The target is a VRR-NUC domain-containing protein from an uncultured Caudovirales phage.

Target sequence: MVTTVSEHLEQARVVMWFRQTYPDTLIFAIPNGGLRFKSQALKLKVEGVVPGIPDLFIPAWRVWVEMKKAKGGVLSKEQQLMIKYLQSVNYCVIVGHGAEDAINQLRNQHEIMQRLQAL
Starting binder, the first template: NLREEIDRLFELLEDIKDSGNIDFRDDIEQQAARIVEKLDSESELSYLMQILRQFAGKLAEKFPDKREEIDDQADEIKERVAKEFEKKIEENQ

This is the structural model for those sequences.
């Protein structure tokens, strides 16, 4: 995915907040874009880059995060199919429309995990 | 609202765990249907699916001789929930 400057900043805000809030839990980004030349995009594809993979992954939570603009963010067909696939193999996928929305959903996910552990 | 329905789901899950009554499909499906009526997005659906998946896993750990029955019910609930959400999306178009 190619992100705009404002989407890049929103993603960085989510990562910074997450690391501050959950310092012992890994979150990392999947670098899926920004290439200007088609030959470089082809090389990355044969090296295993997959269109539609979400922007961030939290392994311990089994949660993927797709970052979108706060307004007007639309999932591509490739992203929709990837989300459906990831859900079918028991991952949670959060689609965050801006950093504030993504952060709220991640807080909710952590709360649910805690409630399930307490059962 | 959605939070209230999620709270009711967790109350039901706690009752199932405490009682050991692993014949839970109909009860959870009814509560899940009320939740689906309140869902607005794929992210919220995935959240419900995560609750169901993790509960089934925890219940199967507690009653390992019933793992297949627990997993089968959880799979049926998830399939039903996915179909109900899909129907809701079609009706809202």
């Amino acid at each position: 995915m190619v992100t705009t400057v404002s989407e890049h900043l929103e993603q960085a805000r989510v990562v910074m907040w997450f690391r501050q809030t959950y310092p012992d839990t890994l979150i990392f980004a999947i670098p899926n874009g920004g290439l200007r030349f088609k030959s470089q995009a082809l090389k990355l594809k044969v090296e295993g880059v997959v269109p539609g993979i979400p922007d961030l992954f939290i392994p311990a939570w089994r949660v993927w995060v797709e970052m979108k603009k706060a307004k007007g963010g639309v999932l591509s067909k490739e992203q929709q199919l990837m989300i459906k696939y990831l859900q079918s193999v028991n991952y949670c996928v959060i689609v965050g429309h801006g950093a504030e929305d993504a952060i709220n959903q991640l807080r909710n996910q952590h709360e649910i995990m805690q409630r399930l552990q307490a059962l | 609202n959605l939070r209230e329905e999620i709270d009711r789901l967790f109350e039901l899950l706690e009752d199932i765990k405490d009682s050991g009554n692993i014949d839970f499909r109909d009860d959870i499906e009814q509560q899940a249907a009320r939740i689906v009526e309140k869902l607005d997005s794929e992210s919220e659906l995935s959240y419900l699916m995560q609750i169901l998946r993790q509960f089934a896993g925890k219940l199967a750990e507690k009653f390992p001789d019933k793992r297949e029955e627990i997993d089968d019910q959880a799979d049926e609930i998830k399939e039903r929930v996915a179909k109900e959400f899909e129907k809701k999306i079609e009706e809202n178009q």

Nothing here was tested at the bench: the structures and the effects of every mutation are all output from a structure prediction model.

The first mutant combined R to E at position 3, S to Y at position 43 and R to K at position 53. It ranked worse, so the template stayed as it was. In the template, R3 on helix 1 formed a salt bridge with the target's E111. On helix 3, S43 grazed V93, I94, V95 and Q105, while R53 hydrogen-bonded to the backbone of N90, with the target's R62 close by. The mutant's own contacts could not be placed reliably. One likely problem is E3, which would set a negative charge near E111.

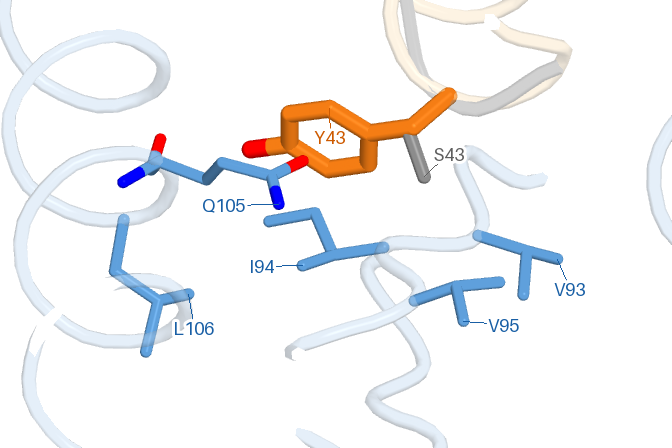
S to Y at position 43, modelled on the template's pose, with the old side chain in gray, the new one in orange and target residues V93, I94, V95, Q105 and L106 in blue. Each close-up shows one of several predicted models, with close polar atoms joined by dashes; only those that persist from model to model count as bonds in the text.

The next mutant carried a single mutation, F to D at position 10. Predicted binding was weaker, and the template was kept. F10, on helix 1, had rested against the target's I112, R115 and L116. No dependable pose came back for D10, but a small charged side chain is probably a poor replacement for an aromatic ring beside I112 and L116.

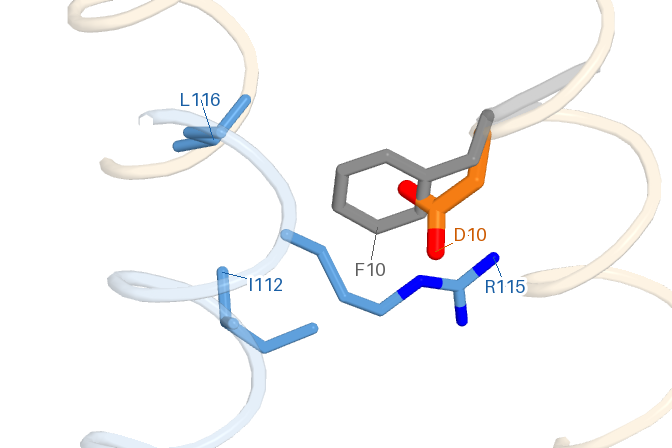
F to D at position 10, modelled on the template's pose, with target residues I112, R115 and L116.

Then came R to Q at position 53, again alone. It ranked better and became the new template. R53 had held the backbone of N90 but sat near R62, another positive charge; Q53 only brushed Q87. The binder also shifted: Y47 now hydrogen-bonded to E111 and Q50 to the backbone of Q105, while R3 lost its salt bridge with E111 and F55 its contact with L119. Relief from the like charge at R62 may explain the gain.

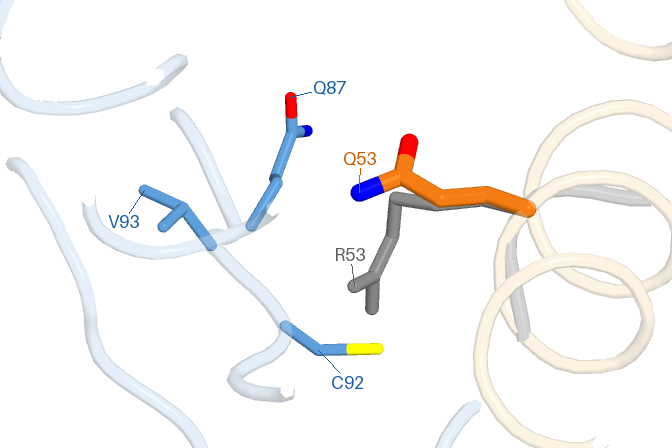
R to Q at position 53, with the old binder laid onto the new pose and target residues Q87, C92 and V93.

K to R at position 17, G to P at position 57 and R to W at position 67 were combined next. The result was a predicted loss, and the template did not change. R17 still reached the end of the target chain, hydrogen-bonding to the backbone of A118 instead of L119. G57 had only skimmed N90, and P57 touched nothing. On helix 4, R67 had hydrogen-bonded to N90 and to the backbone of Q87 and S88; W67 lost all of this, perhaps because tryptophan cannot match arginine's hydrogen bonding.

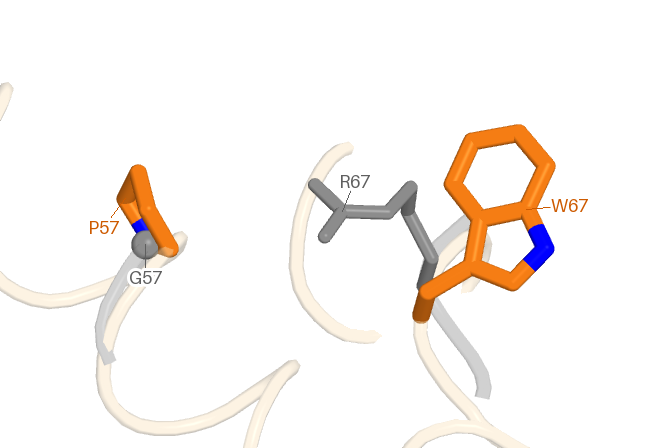
R to W at position 67 and G to P at position 57, with the old binder laid onto the new pose and no target residue close enough to be drawn.

Another mutant joined S to N at position 43, Q to H at position 54 and R to Q at position 67. It was computed to be strongly unfavorable and was set aside. In the template, S43 hydrogen-bonded to N104, Q54 hydrogen-bonded to Q109 and lay against I112, and R67 held N90 and its neighbors. The mutant's interface was too uncertain to read. Glutamine is shorter than arginine and uncharged, so it may not have replaced R67.

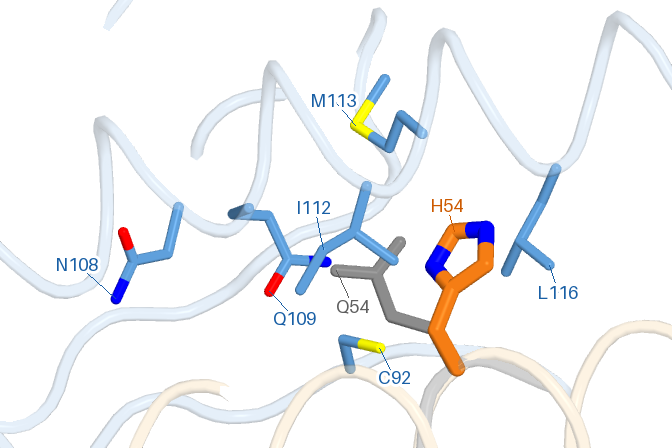
Q to H at position 54, modelled on the template's pose, with target residues C92, N108, Q109, I112, M113 and L116.

The following mutant had S to T at position 43, Q to F at position 50 and E to L at position 69. Predicted binding was far stronger, and this became the template. T43 sat against I94 and Q105, hydrogen-bonding to Q105 and the backbone of V95. Q50 had hydrogen-bonded to N108, Q109 and the backbone of Q105; F50 instead nestled against C92, Q109, M113 and L116. Position 69 touched nothing before or after. The larger hydrophobic surface of F50 may have helped, although the three mutations were not separated.

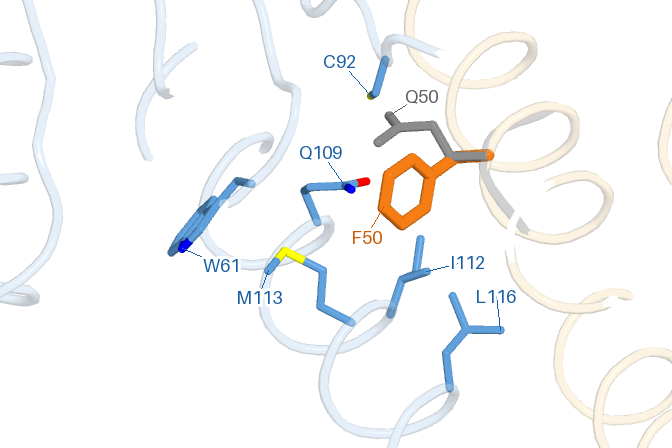
Q to F at position 50, with the old binder laid onto the new pose and target residues W61, C92, Q109, I112, M113 and L116.

K to Y at position 17, S to V at position 46 and I to M at position 51 were tried together. This mutant ranked far worse, leaving the template in place. K17 had rested on L119 and I51 on I112, while S46 hydrogen-bonded to Q87 and the backbone of V93. No trustworthy contacts emerged for the replacements. Valine's side chain cannot form hydrogen bonds, a plausible part of the loss.

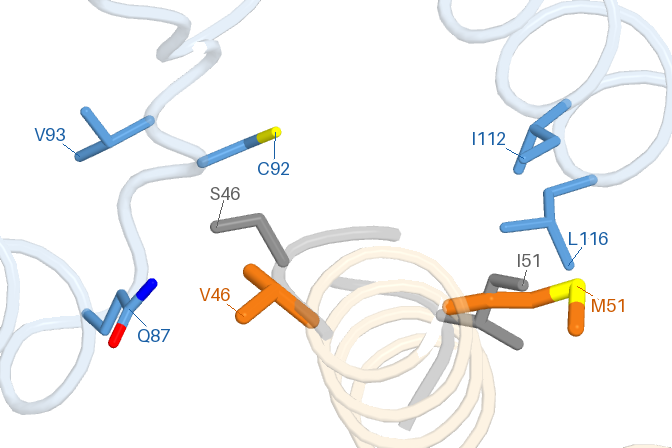
S to V at position 46 and I to M at position 51, with target residues Q87, C92, V93, I112 and L116.

L to M at position 13, Q to R at position 54 and F to I at position 55 came next. A large predicted loss followed, and the template was retained. M13 stayed against L119, as L13 had. I55 kept a slight touch on L116 but lost the one on L119. R54 still covered L116, but it placed a positive charge near R62, which may have been costly.

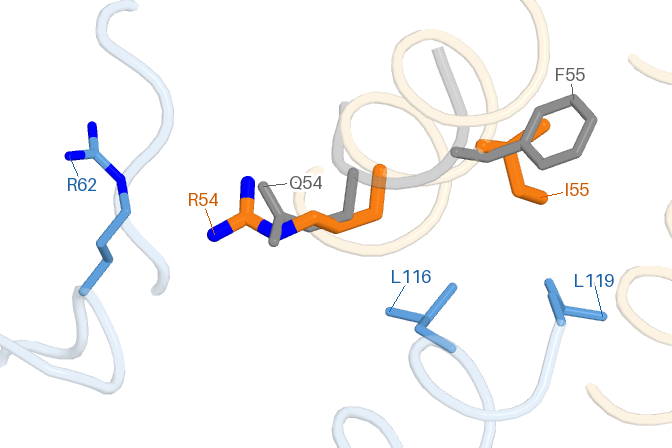
Q to R at position 54 and F to I at position 55, with target residues R62, L116 and L119.

The next combination was E to K at position 14, L to K at position 45 and Y to Q at position 47. It ranked better and became the template. K14 brushed L119 much as E14 had. K45 hydrogen-bonded to Q87, which L45 had only grazed. Y47 had hydrogen-bonded to the backbone of Q105 and lain against N108, Q109 and I112; Q47 hydrogen-bonded to N108 and Q109 and stayed on I112. Nearby, E42 gained contacts with I83, Q87 and V95. Polar side chains probably suit this polar patch, though no single mutation can be credited.

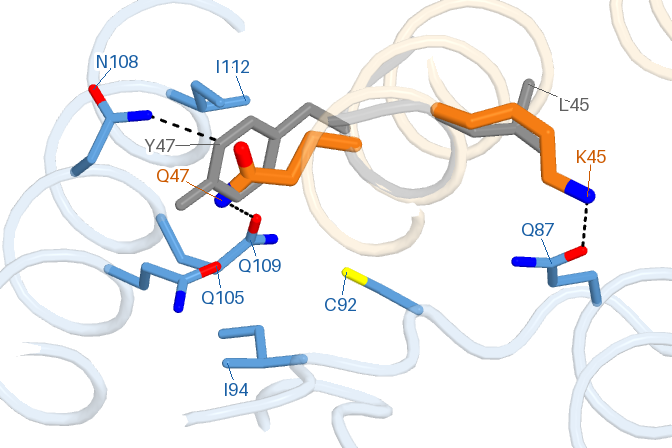
Y to Q at position 47 and L to K at position 45, with target residues Q87, C92, I94, Q105, N108, Q109 and I112.

R to N at position 3, S to T at position 46 and M to L at position 49 formed another mutant. Predicted binding was weaker, so nothing was carried forward. R3, which again had a salt bridge with E111 in the template, gave way to an N3 without contacts. T46 kept its hydrogen bond to the backbone of V93 but lost the one to Q87, and L49 covered Q87 as M49 had. The missing salt bridge is a reasonable suspect, since asparagine is uncharged.

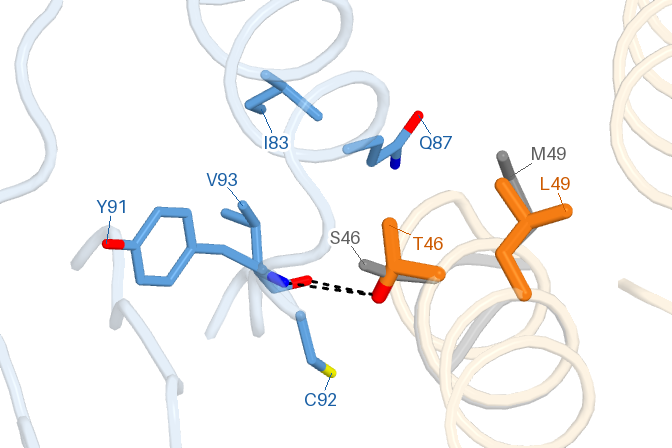
S to T at position 46 and M to L at position 49, with target residues I83, Q87, Y91, C92 and V93.

A further mutant carried E to K at position 42, S to A at position 46 and Q to F at position 53. It was computed to be very unfavorable, and the template stood. E42 had rested on I83 and V95 and hydrogen-bonded to Q87; K42 did none of this. A46 lost S46's hydrogen bonds to Q87 and the backbone of V93, as expected of a side chain with no polar group. F53 still lay against N90.

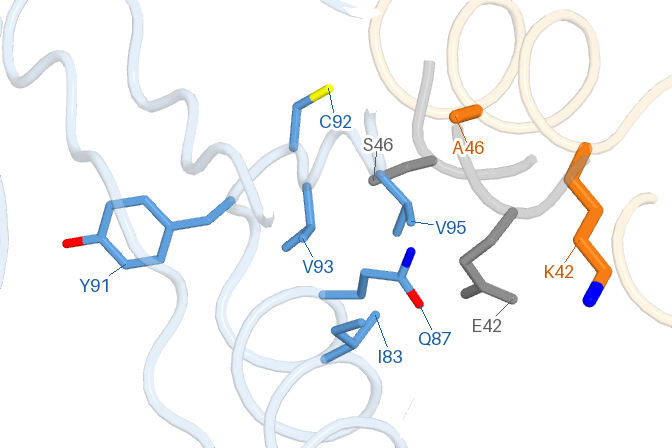
E to K at position 42 and S to A at position 46, with target residues I83, Q87, Y91, C92, V93 and V95.

Q to S at position 53 was then tested alone. Its predicted effect was essentially nil, and the template was left unchanged. Q53 had lain against N90; S53 did too, and added a hydrogen bond to it. The contacts do not show why that bond brought no gain.

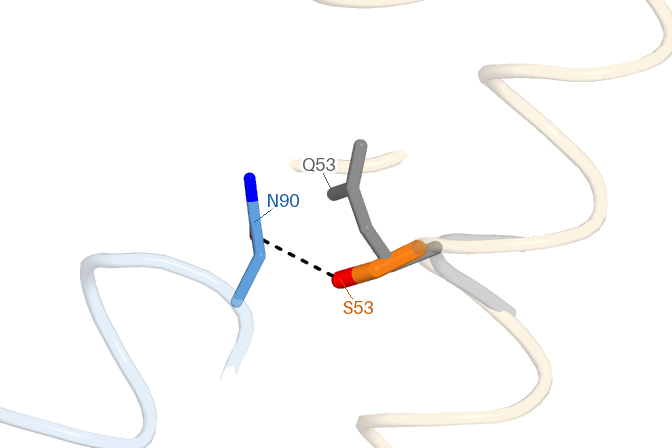
Q to S at position 53, with target residue N90.

L to F at position 13, T to S at position 43 and S to T at position 46 were combined. The mutant ranked worse and was not kept. F13 remained on L119. S43 retained its hydrogen bonds to Q105 and the backbone of V95 but no longer rested against Q105, perhaps because serine lacks threonine's methyl group. T46 again lost the hydrogen bond to Q87.

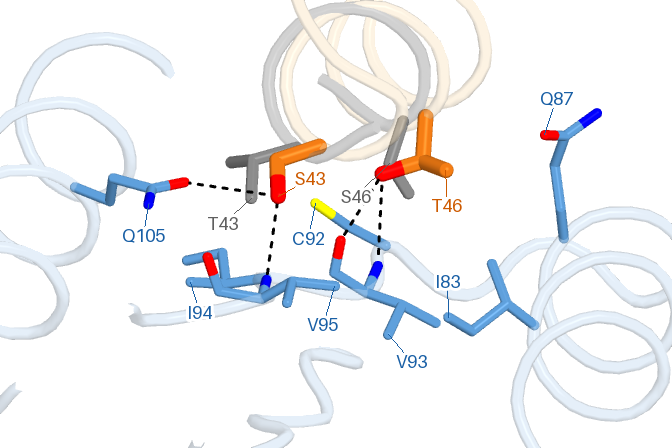
T to S at position 43 and S to T at position 46, with target residues I83, Q87, C92, V93, I94, V95 and Q105.

Next were R to Y at position 3, T to Y at position 43 and E to G at position 86. Predicted binding was far weaker, and the template held. Y43 actually gained contacts, reaching C92, N108 and Q109. Elsewhere, Y3 gave up the salt bridge with E111, and G86 the one E86 had made with K84 from helix 4. Losing two charge pairs may have outweighed the new contacts.

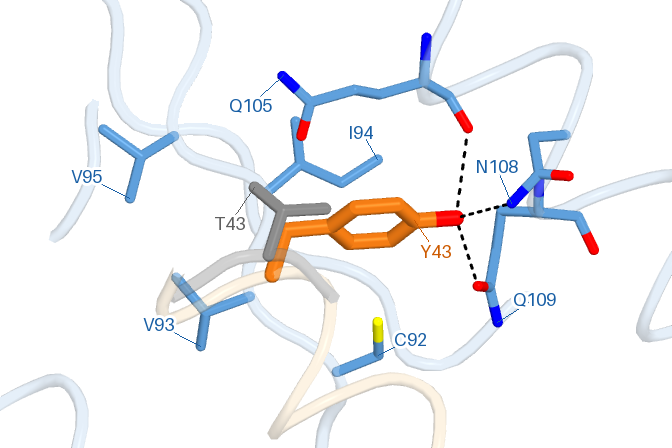
T to Y at position 43, with target residues C92, V93, I94, V95, Q105, N108 and Q109.

F to Q at position 10, T to Q at position 43 and K to L at position 58 followed. This was a large predicted loss, with no change of template. Q10 hydrogen-bonded to the backbone of I112 but left L116 and L119, which F10 had covered. Q43 kept only a contact with V95, and L58 stayed on L116 like K58. Polar glutamine is probably a poor partner for those two leucines.

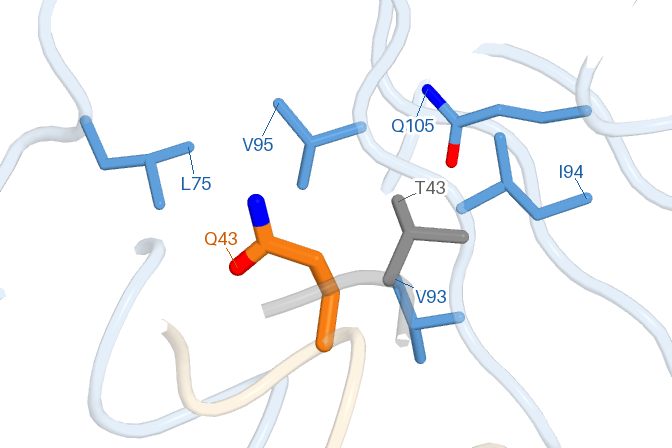
T to Q at position 43, with target residues L75, V93, I94, V95 and Q105.

Another set was R to Y at position 3, E to I at position 42 and F to L at position 50. It ranked far worse and was dropped. Y3 lost the salt bridge with E111 once more. I42 kept only a hydrogen bond from its own backbone to Q87. F50 had sat firmly against C92, M113 and L116, whereas L50 made only light contacts, perhaps because leucine is smaller and has no ring.

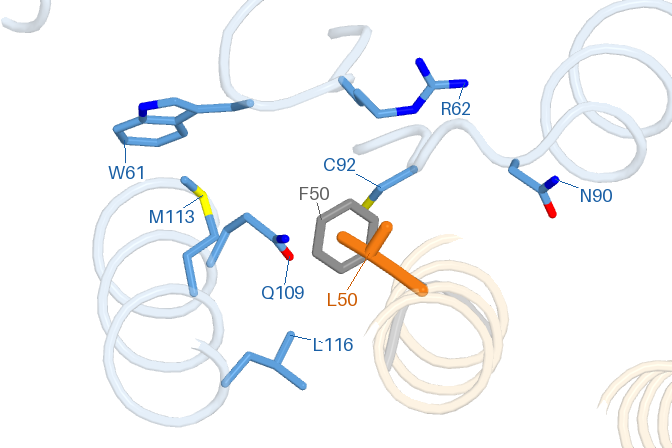
F to L at position 50, with target residues W61, R62, N90, C92, Q109, M113 and L116.

E to D at position 42, Q to T at position 47 and M to Q at position 49 were also combined. The mutant was computed to be highly unfavorable, and the template remained. D42 held its hydrogen bond to Q87 but left I83 and V95, possibly because aspartate is shorter. T47 kept the hydrogen bond to Q109 but not N108 or I112, and Q49 lost M49's contact with Q87.

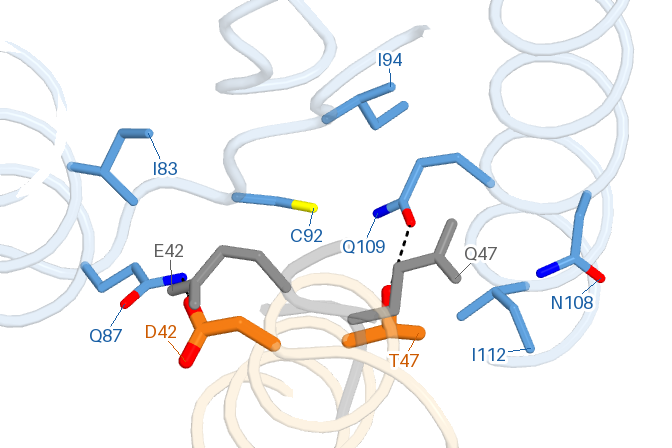
Q to T at position 47 and E to D at position 42, with target residues I83, Q87, C92, I94, N108, Q109 and I112.

E to N at position 42, T to V at position 43 and Q to V at position 54 made up the next mutant. Predicted binding was far weaker, so the template was kept. N42 barely reached Q87, and V54 stayed on L116. V43 lost the hydrogen bonds to Q105 and the backbone of V95. Valine is close to threonine in size but has no hydroxyl, which may account for part of the loss.

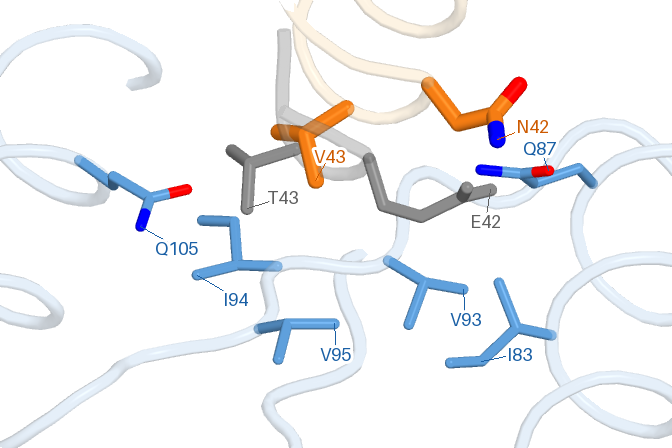
T to V at position 43 and E to N at position 42, with target residues I83, Q87, V93, I94, V95 and Q105.

That left the mutant with K14, K45 and Q47 as the overall best, predicted to bind far more strongly than the starting design.

Final binder sequence: NLREEIDRLFELLKDIKDSGNIDFRDDIEQQAARIVEKLDSETEKSQLMFILQQFAGKLAEKFPDKRELIDDQADEIKERVAKEFEKKIEENQ

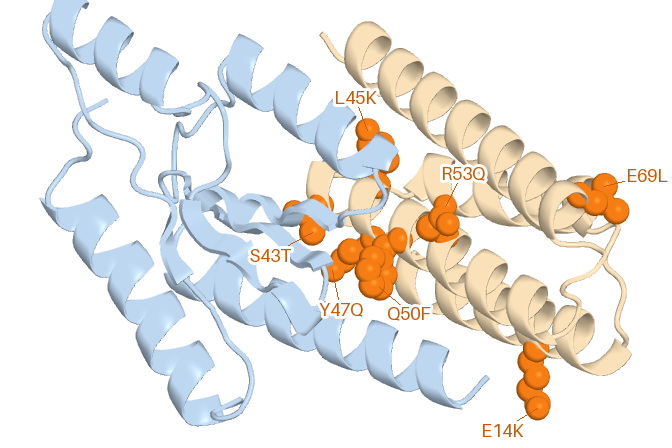
The whole final complex, with the target in pale blue, the binder in pale orange and the side chains that differ from the start as orange spheres.

The predictions favor a binder that meets this target with helices 1 and 3. Helix 3 carries most of the interface. Position 50 favors a large aromatic against C92, M113 and L116. Position 43 favors threonine, small enough to fit and able to hydrogen-bond to Q105 and the backbone of V95. Position 42 favors glutamate, whose length and polar end serve I83, V95 and Q87 together. Serine at 46, lysine at 45 and glutamine at 47 suit the polar groups around Q87, N108 and Q109. On helix 1, position 10 favors an aromatic over L116 and L119, and position 3 favors arginine opposite E111, though one mutant improved while that salt bridge was absent.

What to avoid is extra positive charge near R62, a polar or charged side chain at position 10, and the loss of hydrogen bonding at 43 or 46. Only F10D, R53Q and Q53S were tested alone, so the other lessons rest on combined mutations and are less certain.